# Fitting a helical minibinder to phage major tail protein 2

How do you cover a hydrophobic stretch of strands and loops while accommodating the charges and backbone groups around it? That is the chemical problem at this site on phage major tail protein 2, and we approach it with a two-helix binder of 64 residues.

Here is the target: MTTYIGKTTTIADSSGNIANVDAIGDLSLTADEIEDTVYGAGGWKTFVQGLKDAGTFDLTVNYNKDTSGNTRLTQAFVSGGSAQYTITFPDSSTLTFTAFVSGIGIAVPKDEKVQRTFTMRIDGKTPPAFSEASST

Here is the starting binder: SRPALENEAFIKMLQMLQEFGKFMKAEKRFKKDDTELNEMKAEIAYDNYLEAKKVFLRAQAKLN

A model of the two together, with the target as the first chain:
Amino acid sequence: MTTYIGKTTTIADSSGNIANVDAIGDLSLTADEIEDTVYGAGGWKTFVQGLKDAGTFDLTVNYNKDTSGNTRLTQAFVSGGSAQYTITFPDSSTLTFTAFVSGIGIAVPKDEKVQRTFTMRIDGKTPPAFSEASST
Amino acid sequence: SRPALENEAFIKMLQMLQEFGKFMKAEKRFKKDDTELNEMKAEIAYDNYLEAKKVFLRAQAKLN
């Protein structure tokens, strides 16, 4: 049974492809630091109804030292700025979102492929956009 | 309201990504251990992702 799409999942930015995505995981939906700020501000009325906690997710990619795209996620972490990213799913559909890179992890599996995990924090200023793939 | 609709869209996007992440994990398990059970688990996970995608697309449509 081959209901899988045998294609890869990729992530890109405005400069082009960055990496193949190996895993998406460790999602976090938090009330965020607003809850701590509400304690400091002293009232429920300052707590934003329907809180836009953009949440975070971890994006795990296979590191390829010969690909300049891989370094752009590291540079985004260092700069601290938000940027627009596009995930392309195996069926060629796309999800575009704006995010900060708020964390980096490095893993070296036993099979010697290096993987990097980036924690993506959604920037709630721009709504996400999904585009389904067209039939060819 | 617009902020509430935007929060809904982001929550549903993350839920869709969570289900796709579960599919990616199940697909790897099936590729590593080719059994009917693991194939079924991967198929179910993909269907769950498709359902979460539909829910996200509905939330996205409310913003347009």
């Amino acid at each position: 049974m081959t209901t899988y799409i045998g294609k890869t999942t990729t992530i890109a930015d405005s400069s082009g492809n960055i990496a193949n995505v190996d895993a998406i995981g460790d999602l976090s939906l938090t009330a965020d630091e607003i809850e701590d700020t509400v304690y400091g501000a002293g009232g429920w009325k300052t707590f934003v109804q329907g809180l836009k906690d953009a949440g975070t997710f971890d994006l795990t990619v296979n590191y390829n030292k010969d690909t300049s795209g891989n370094t752009r996620l590291t540079q985004a972490f260092v700069s601290g700025g938000s940027a627009q990213y596009t995930i392309t799913f195996p069926d060629s559909s796309t999800l575009t979102f704006t995010a900060f890179v708020s964390g980096i992890g490095i893993a070296v599996p036993k099979d010697e492929k290096v993987q990097r995990t980036f924690t993506m924090r959604i920037d709630g200023k721009t709504p996400p956009a999904f585009s389904e793939a067209s039939s060819t | 309201s617009r902020p509430a609709l935007e929060n809904e869209a982001f929550i549903k996007m993350l839920q869709m990504l969570q289900e796709f992440g579960k599919f990616m994990k199940a697909e790897k398990r099936f590729k590593k251990d080719d059994t009917e059970l693991n194939e079924m688990k991967a198929e179910i996970a993909y269907d769950n992702y498709l359902e979460a995608k539909k829910v996200f697309l509905r939330a996205q449509a409310k913003l347009n």

Helix 1 lies across target residues I24, F57, L95 and I122, while helix 2 meets the target around F130 and E132. Every structure and outcome here is computed, and no binding has been measured. Each design makes a few replacements in the template, meaning the best binder so far.

## L14→F + E43→F + Y49→I

This design ranks lower than the starting binder, which remains our template. Binder F14 keeps the leucine's contacts with target L27 and L29 and extends to G55, T56, F57 and I122. On helix 2, F43 meets target T2, while I49 loses the tyrosine's faint contacts. Reaching more of the target evidently guarantees nothing.

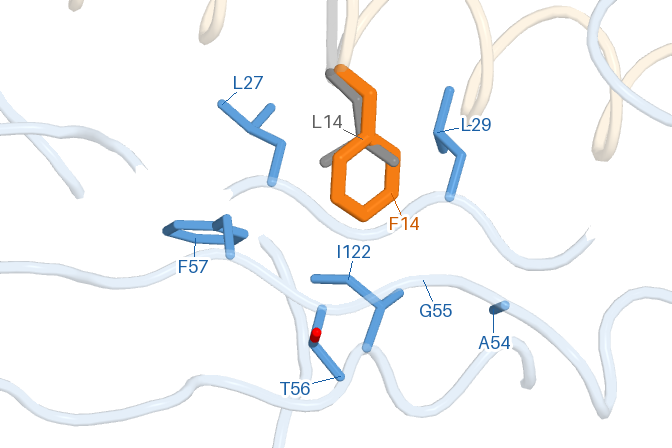
L14→F, with the old side chain gray, the new one orange, and target residues including L27, L29 and F57 blue. These views use one predicted model apiece and draw its polar contacts as dashes; the text goes by what most predictions agree on, which may be fewer bonds.

## R2→Y + N7→Q + Q15→E

The ranking hardly moves, so we keep the template. All three sit at the margins of helix 1's footprint: Y2 finds no lasting partner, Q7 loosens the contact with target K52, and E15 only grazes target L27, as the glutamine does.

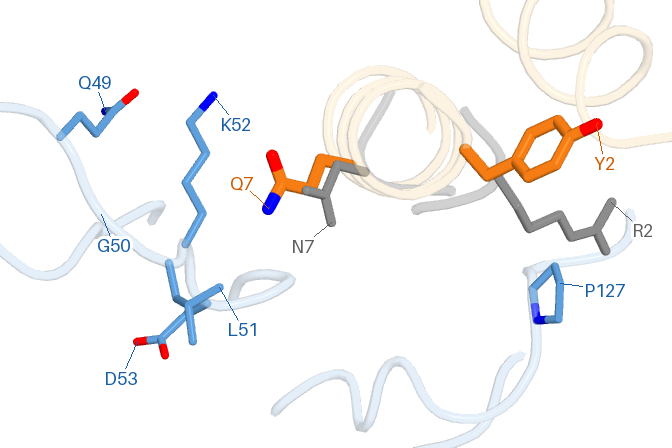
N7→Q and R2→Y, with target K52 and P127.

## M13→L + F20→Q + M24→Y

Predicted binding is far worse, and the template stays. The binder can no longer be placed reliably, so we have only the old contacts: M13 with target L95, I122 and P128, F20 with target T9, F89 and P90, and M24 with target V21 through I24. Disturbing three hydrophobic contacts on helix 1 at once may be too much.

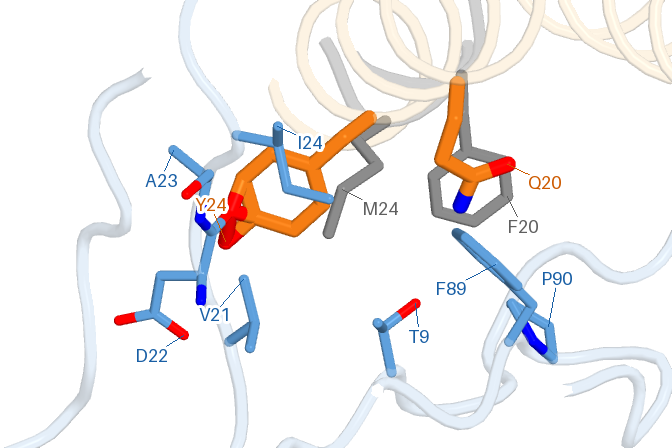
M24→Y and F20→Q, with target A23, I24 and F89.

## E27→L + K28→R + E43→D

This design ranks about level and is set aside. Binder L27 rests against target Y4, and binder D43 hydrogen-bonds to it. R28 keeps the hydrogen bond to the backbone of target D22 but loses the lysine's salt bridge. The pose shifts, drawing binder F10 off target G124 and P127, so gains and losses may cancel.

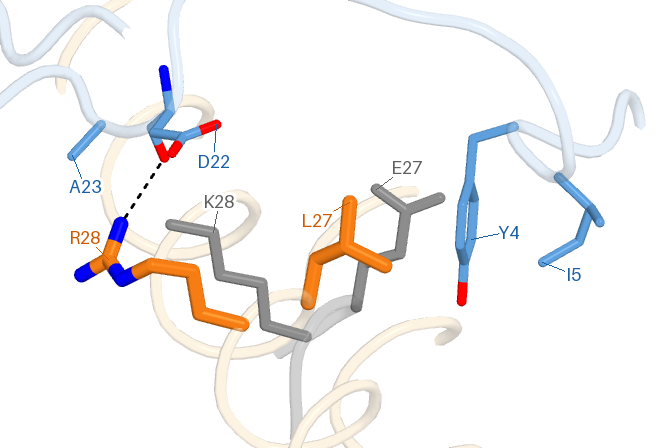
K28→R and E27→L, with target Y4 and D22.

## F20→L + L57→E + Q60→R

By the score this is far inferior, and we discard it. No dependable pose emerges. In the template, binder L57 lies against target F130 and E132, so a glutamate there might be repelled. But the design also removes the F20 ring beside target F89 and the glutamine that hydrogen-bonds to the target's F130 backbone, and we cannot separate these effects.

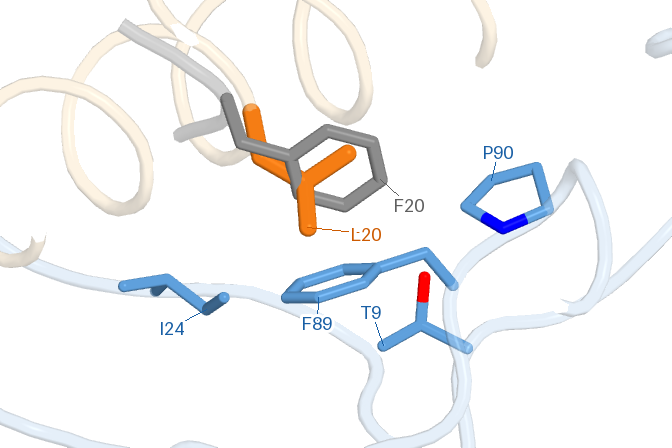
F20→L, with target T9, F89 and P90.

## F30→Y + E43→Q + F56→R

Predicted binding is essentially unchanged, and we retain the template. On helix 2, R56 gives up target L95 and P128, keeps F130 and forms a salt bridge with E132. Binder Q43 hydrogen-bonds to the backbone of target T2, while Y30 skims target Y4. In the shifted pose, polar interactions may offset lost hydrophobic contact.

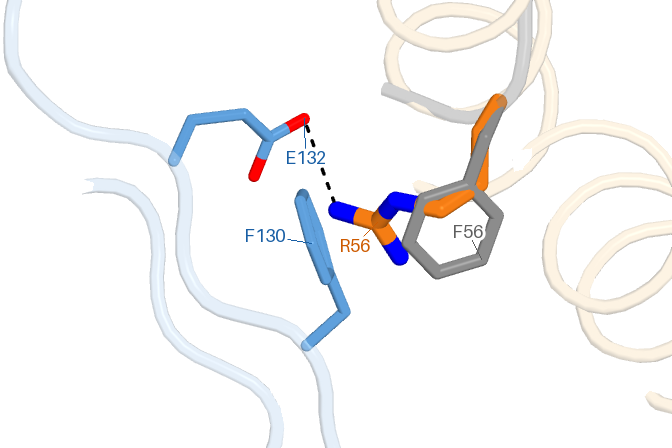
F56→R, with the old binder laid onto the new pose beside target F130 and E132.

## F10→L + Q18→N

We get roughly a tie, and neither replacement is kept. The smaller L10 still reaches target G124 and P128 but leaves I122 and P127, and N18 keeps target L27. Binder position 10 apparently does not need a ring.

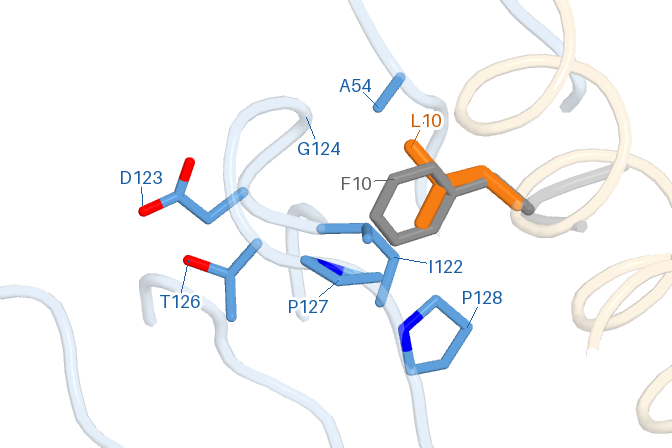
F10→L, with target I122, G124 and P128.

## E27→D + N38→K

This pair ranks lower and is dropped. Binder D27 settles against target Y4, position 38 on helix 2 has no lasting contact before or after, and binder F10 loses target P127. These small differences do not clearly explain the result.

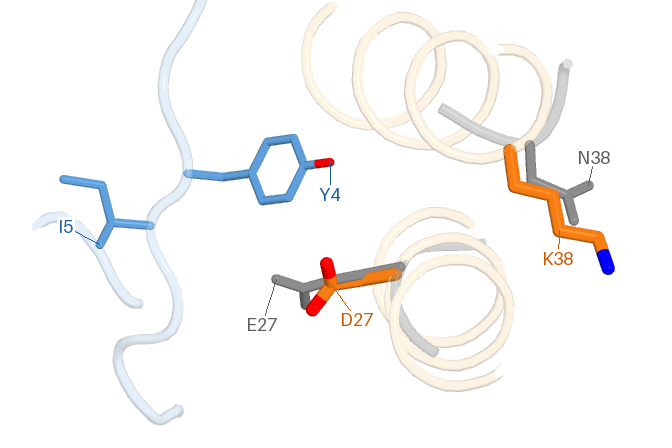
E27→D and N38→K, with target Y4 and I5.

## G21→Y + F30→L

The design ranks far lower, leaving the template in place. Binder G21 lies just within reach of target I24, and the tyrosine presses against both I24 and G25. The pose shifts, costing binder F10 and M13 some of their contacts, while position 30 stays out of contact. Glycine may be what lets helix 1 sit close.

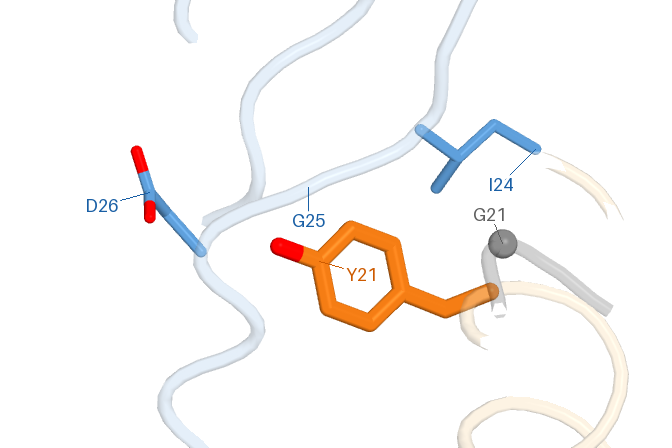
G21→Y, with target I24, G25 and D26.

## L17→M + E39→D + A42→E

The score is about the same, so nothing carries forward. In the middle of helix 1, M17 keeps target I24, F57 and L95, though it loses F89. Another flexible hydrophobic side chain seems acceptable here. Neither new acid on helix 2 engages the target.

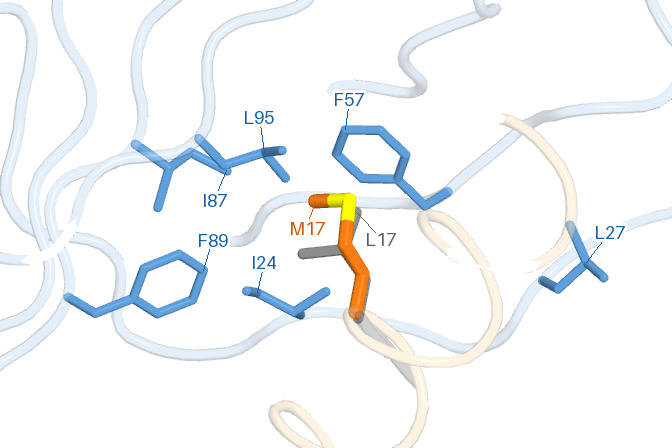
L17→M, with target I24, F57, F89 and L95.

## E6→L + F20→H

This design ranks higher and becomes the template. Near the start of helix 1, E6 only brushes target P127, whereas L6 lies against both K125 and P127. Leucine plausibly suits the proline ring and the lysine's hydrocarbon stem. Binder H20 keeps a ring against target F89 but loses T9 and P90. The leucine is the tempting explanation, although neither replacement is tested alone.

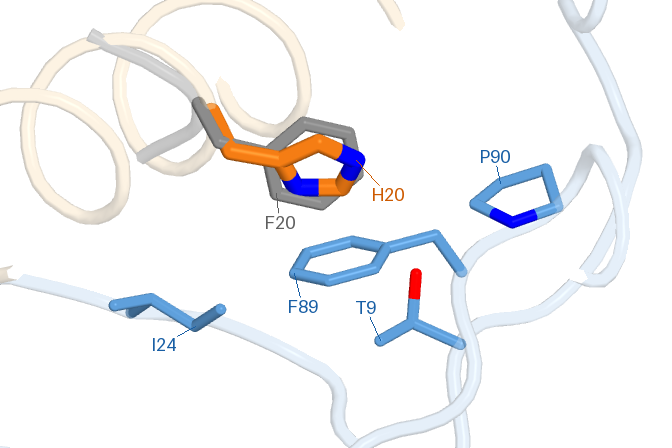
F20→H, with target T9, F89 and P90.

## G21→F + F30→M + L57→Q

Against the new template, this is predicted to bind far worse, and we drop it. F21 spreads over target V21 through I24, while binder L14 and L17 lose some of their partners, again suggesting that bulk at 21 unseats the helix. M30 also loses target I5, and Q57 retains only a faint touch on target F130 and E132.

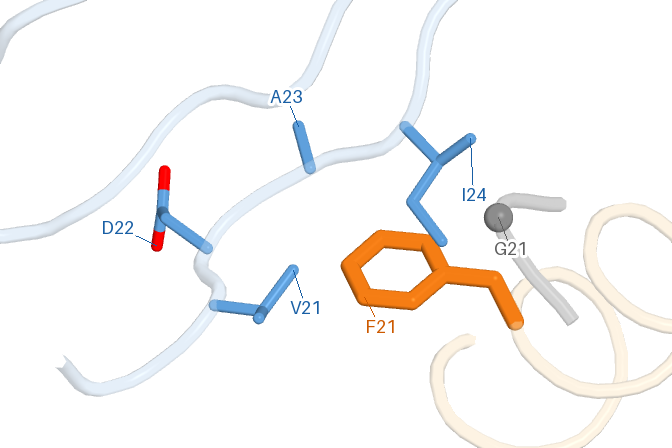
G21→F, with target V21, D22, A23 and I24.

## M16→W + F23→I + Y49→S

This combination is far inferior by the score and goes no further. W16 adds target F89 to the methionine's partners, L95 and F130. However, I23 loses target I5, and S49 gives up the tyrosine's light contacts around target F89. The tryptophan may crowd the interface, or the two lost rings may support it.

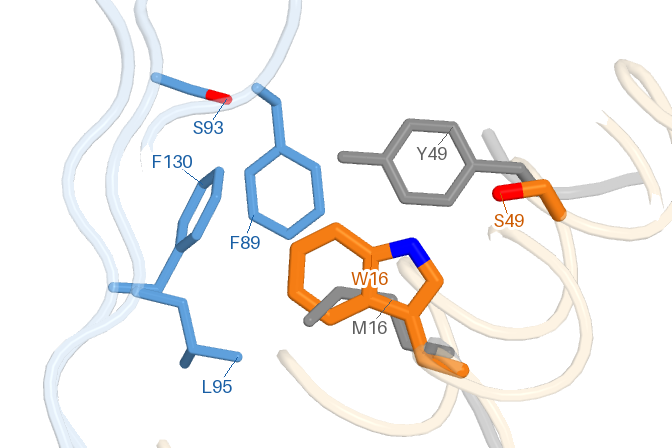
M16→W and Y49→S, with target F89, S93, L95 and F130.

## N7→Q + F10→L + H20→Y

Predicted binding improves, and all three enter the template. Y20 keeps a ring on target F89 and also contacts and hydrogen-bonds to target T9, a good use of an aromatic side chain with a hydroxyl. Q7 loosens from target K52, and L10 loses target A54 but keeps I122, G124 and P128. Since those two replacements also appear in earlier ties, tyrosine is the likeliest contributor, though it is not isolated.

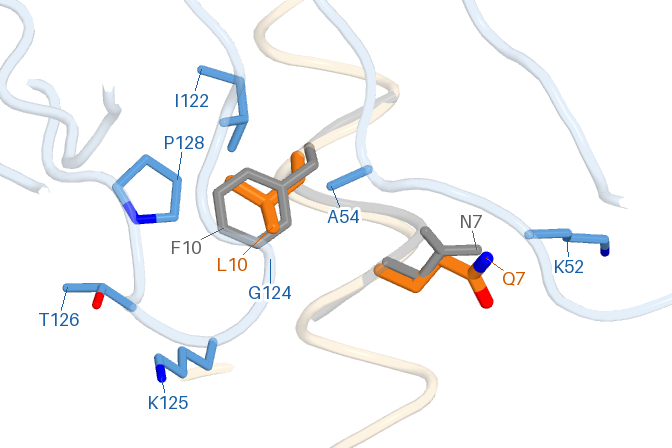
F10→L and N7→Q, with target K52, A54, I122 and P128.

## Y20→I + E27→I

The pair ranks far lower, so the template holds. I20 touches target F89 and P90 but has neither a ring nor the hydrogen bond to T9. Binder I27 gains target I5, while binder A9 loses target P128. As with F20→L, we have a hint that hydrophobicity alone is insufficient at 20.

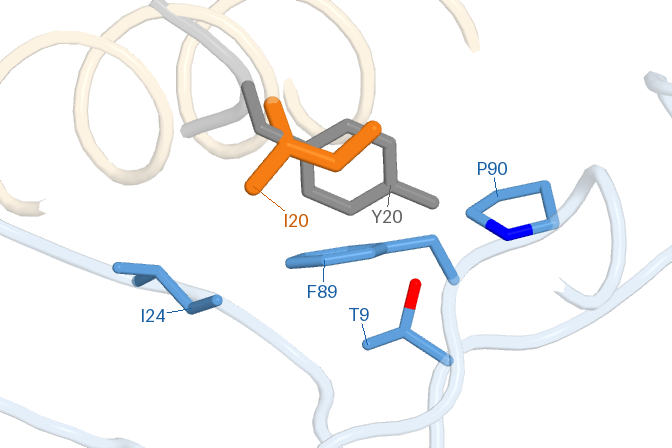
Y20→I, with target T9, F89 and P90.

## L17→A + E27→Q

We see far worse predicted binding and keep neither replacement. Binder L17 fills the space among target I24, F57 and L95, whereas alanine scarcely reaches I24. Q27 has the same glancing contacts as the glutamate, so a hole in the hydrophobic center is the probable cause.

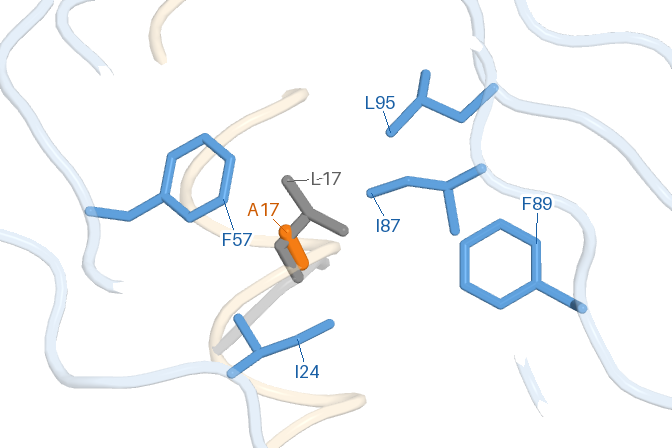
L17→A, with target I24, F57 and L95.

## A9→M + L10→F

This design ranks alongside the template without replacing it. The longer M9 still meets only target P128. F10 regains target A54, but binder M13 and L14 lose target F97 and I122 respectively. Extra bulk here appears merely to redistribute contact.

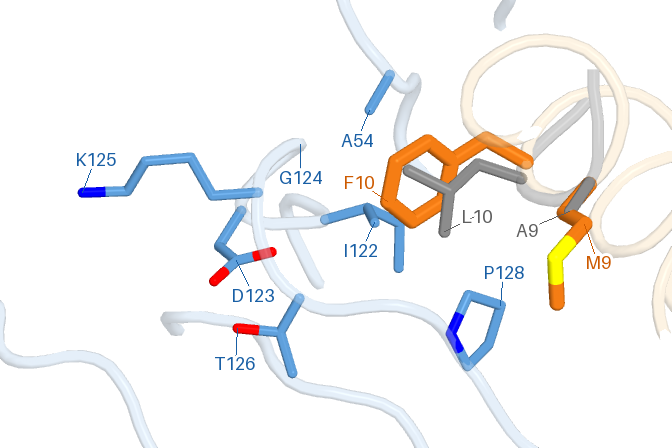
L10→F and A9→M, with target A54, I122 and P128.

## L17→Q + F23→L + M24→T

The result is far inferior by the score, and the template stands. The prediction settles on no trustworthy placement. Q17 would put a polar amide among target I24, F57 and L95, which is probably costly. Shortening binder M24 beside target A23, or removing the binder's F23 ring, may contribute too.

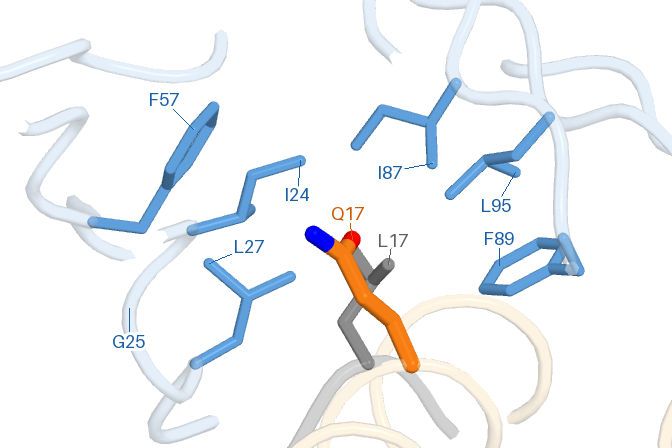
L17→Q, with target I24, F57 and L95.

## M24→L + E27→S + K31→L

This design is superior by the score, and we adopt it. L24 narrows the methionine's contacts to target A23. At the end of helix 1, S27 and L31 both meet target I5, which their charged predecessors hardly engage. On helix 2, A42 gains target I5 and Y46 gains target Y4. Together, the replacements may give the target's N-terminal loop a more welcoming, uncharged surface.

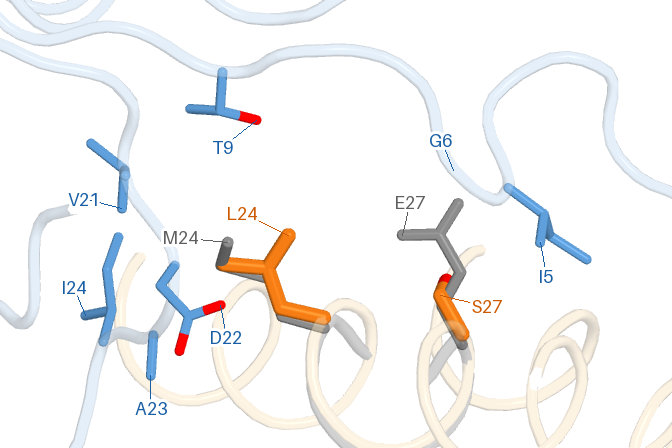
M24→L and E27→S, with target I5, A23 and I24.

## What this target wants

That last design is the best overall and ranks far higher than the start. It carries E6→L + N7→Q + F10→L + F20→Y + M24→L + E27→S + K31→L.

Here is its sequence: SRPALLQEALIKMLQMLQEYGKFLKASKRFLKDDTELNEMKAEIAYDNYLEAKKVFLRAQAKLN

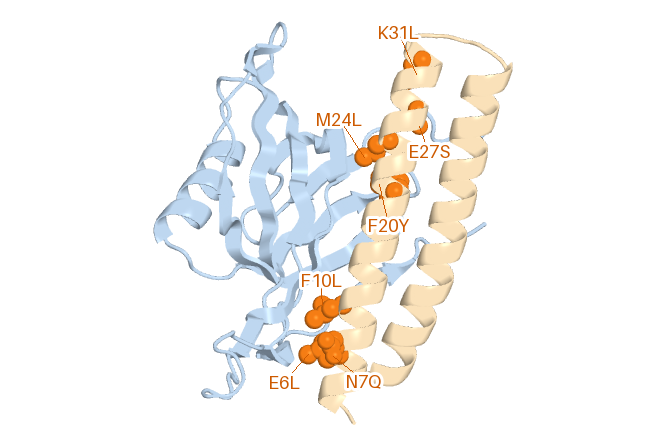
The final complex, with the target pale blue, the binder pale orange and side chains that differ from the start as orange spheres.

Because replacements come in groups, our lessons about single positions are inferences. The predictions favor a hydrophobic face on helix 1, built from binder positions 10, 13, 14, 16 and 17. Position 10 accepts leucine or phenylalanine, and 17 leucine or methionine. At 20 they favor a ring, especially a tyrosine that reaches both target F89 and T9.

Around that center, they favor leucine at binder position 6 by target P127, and uncharged residues at 27 and 31 by target I5. The best design retains binder K28 and K53 in salt bridges with target D22 and E132, and binder F56, L57 and Q60 around target F130, although 56 tolerates arginine.

The predictions disfavor designs with alanine or glutamine at binder position 17, no ring at 20 or 49, or a polar residue at 57. They also argue against a bulky ring at 21, where glycine seems to leave room for the rest of the helix to settle onto the target.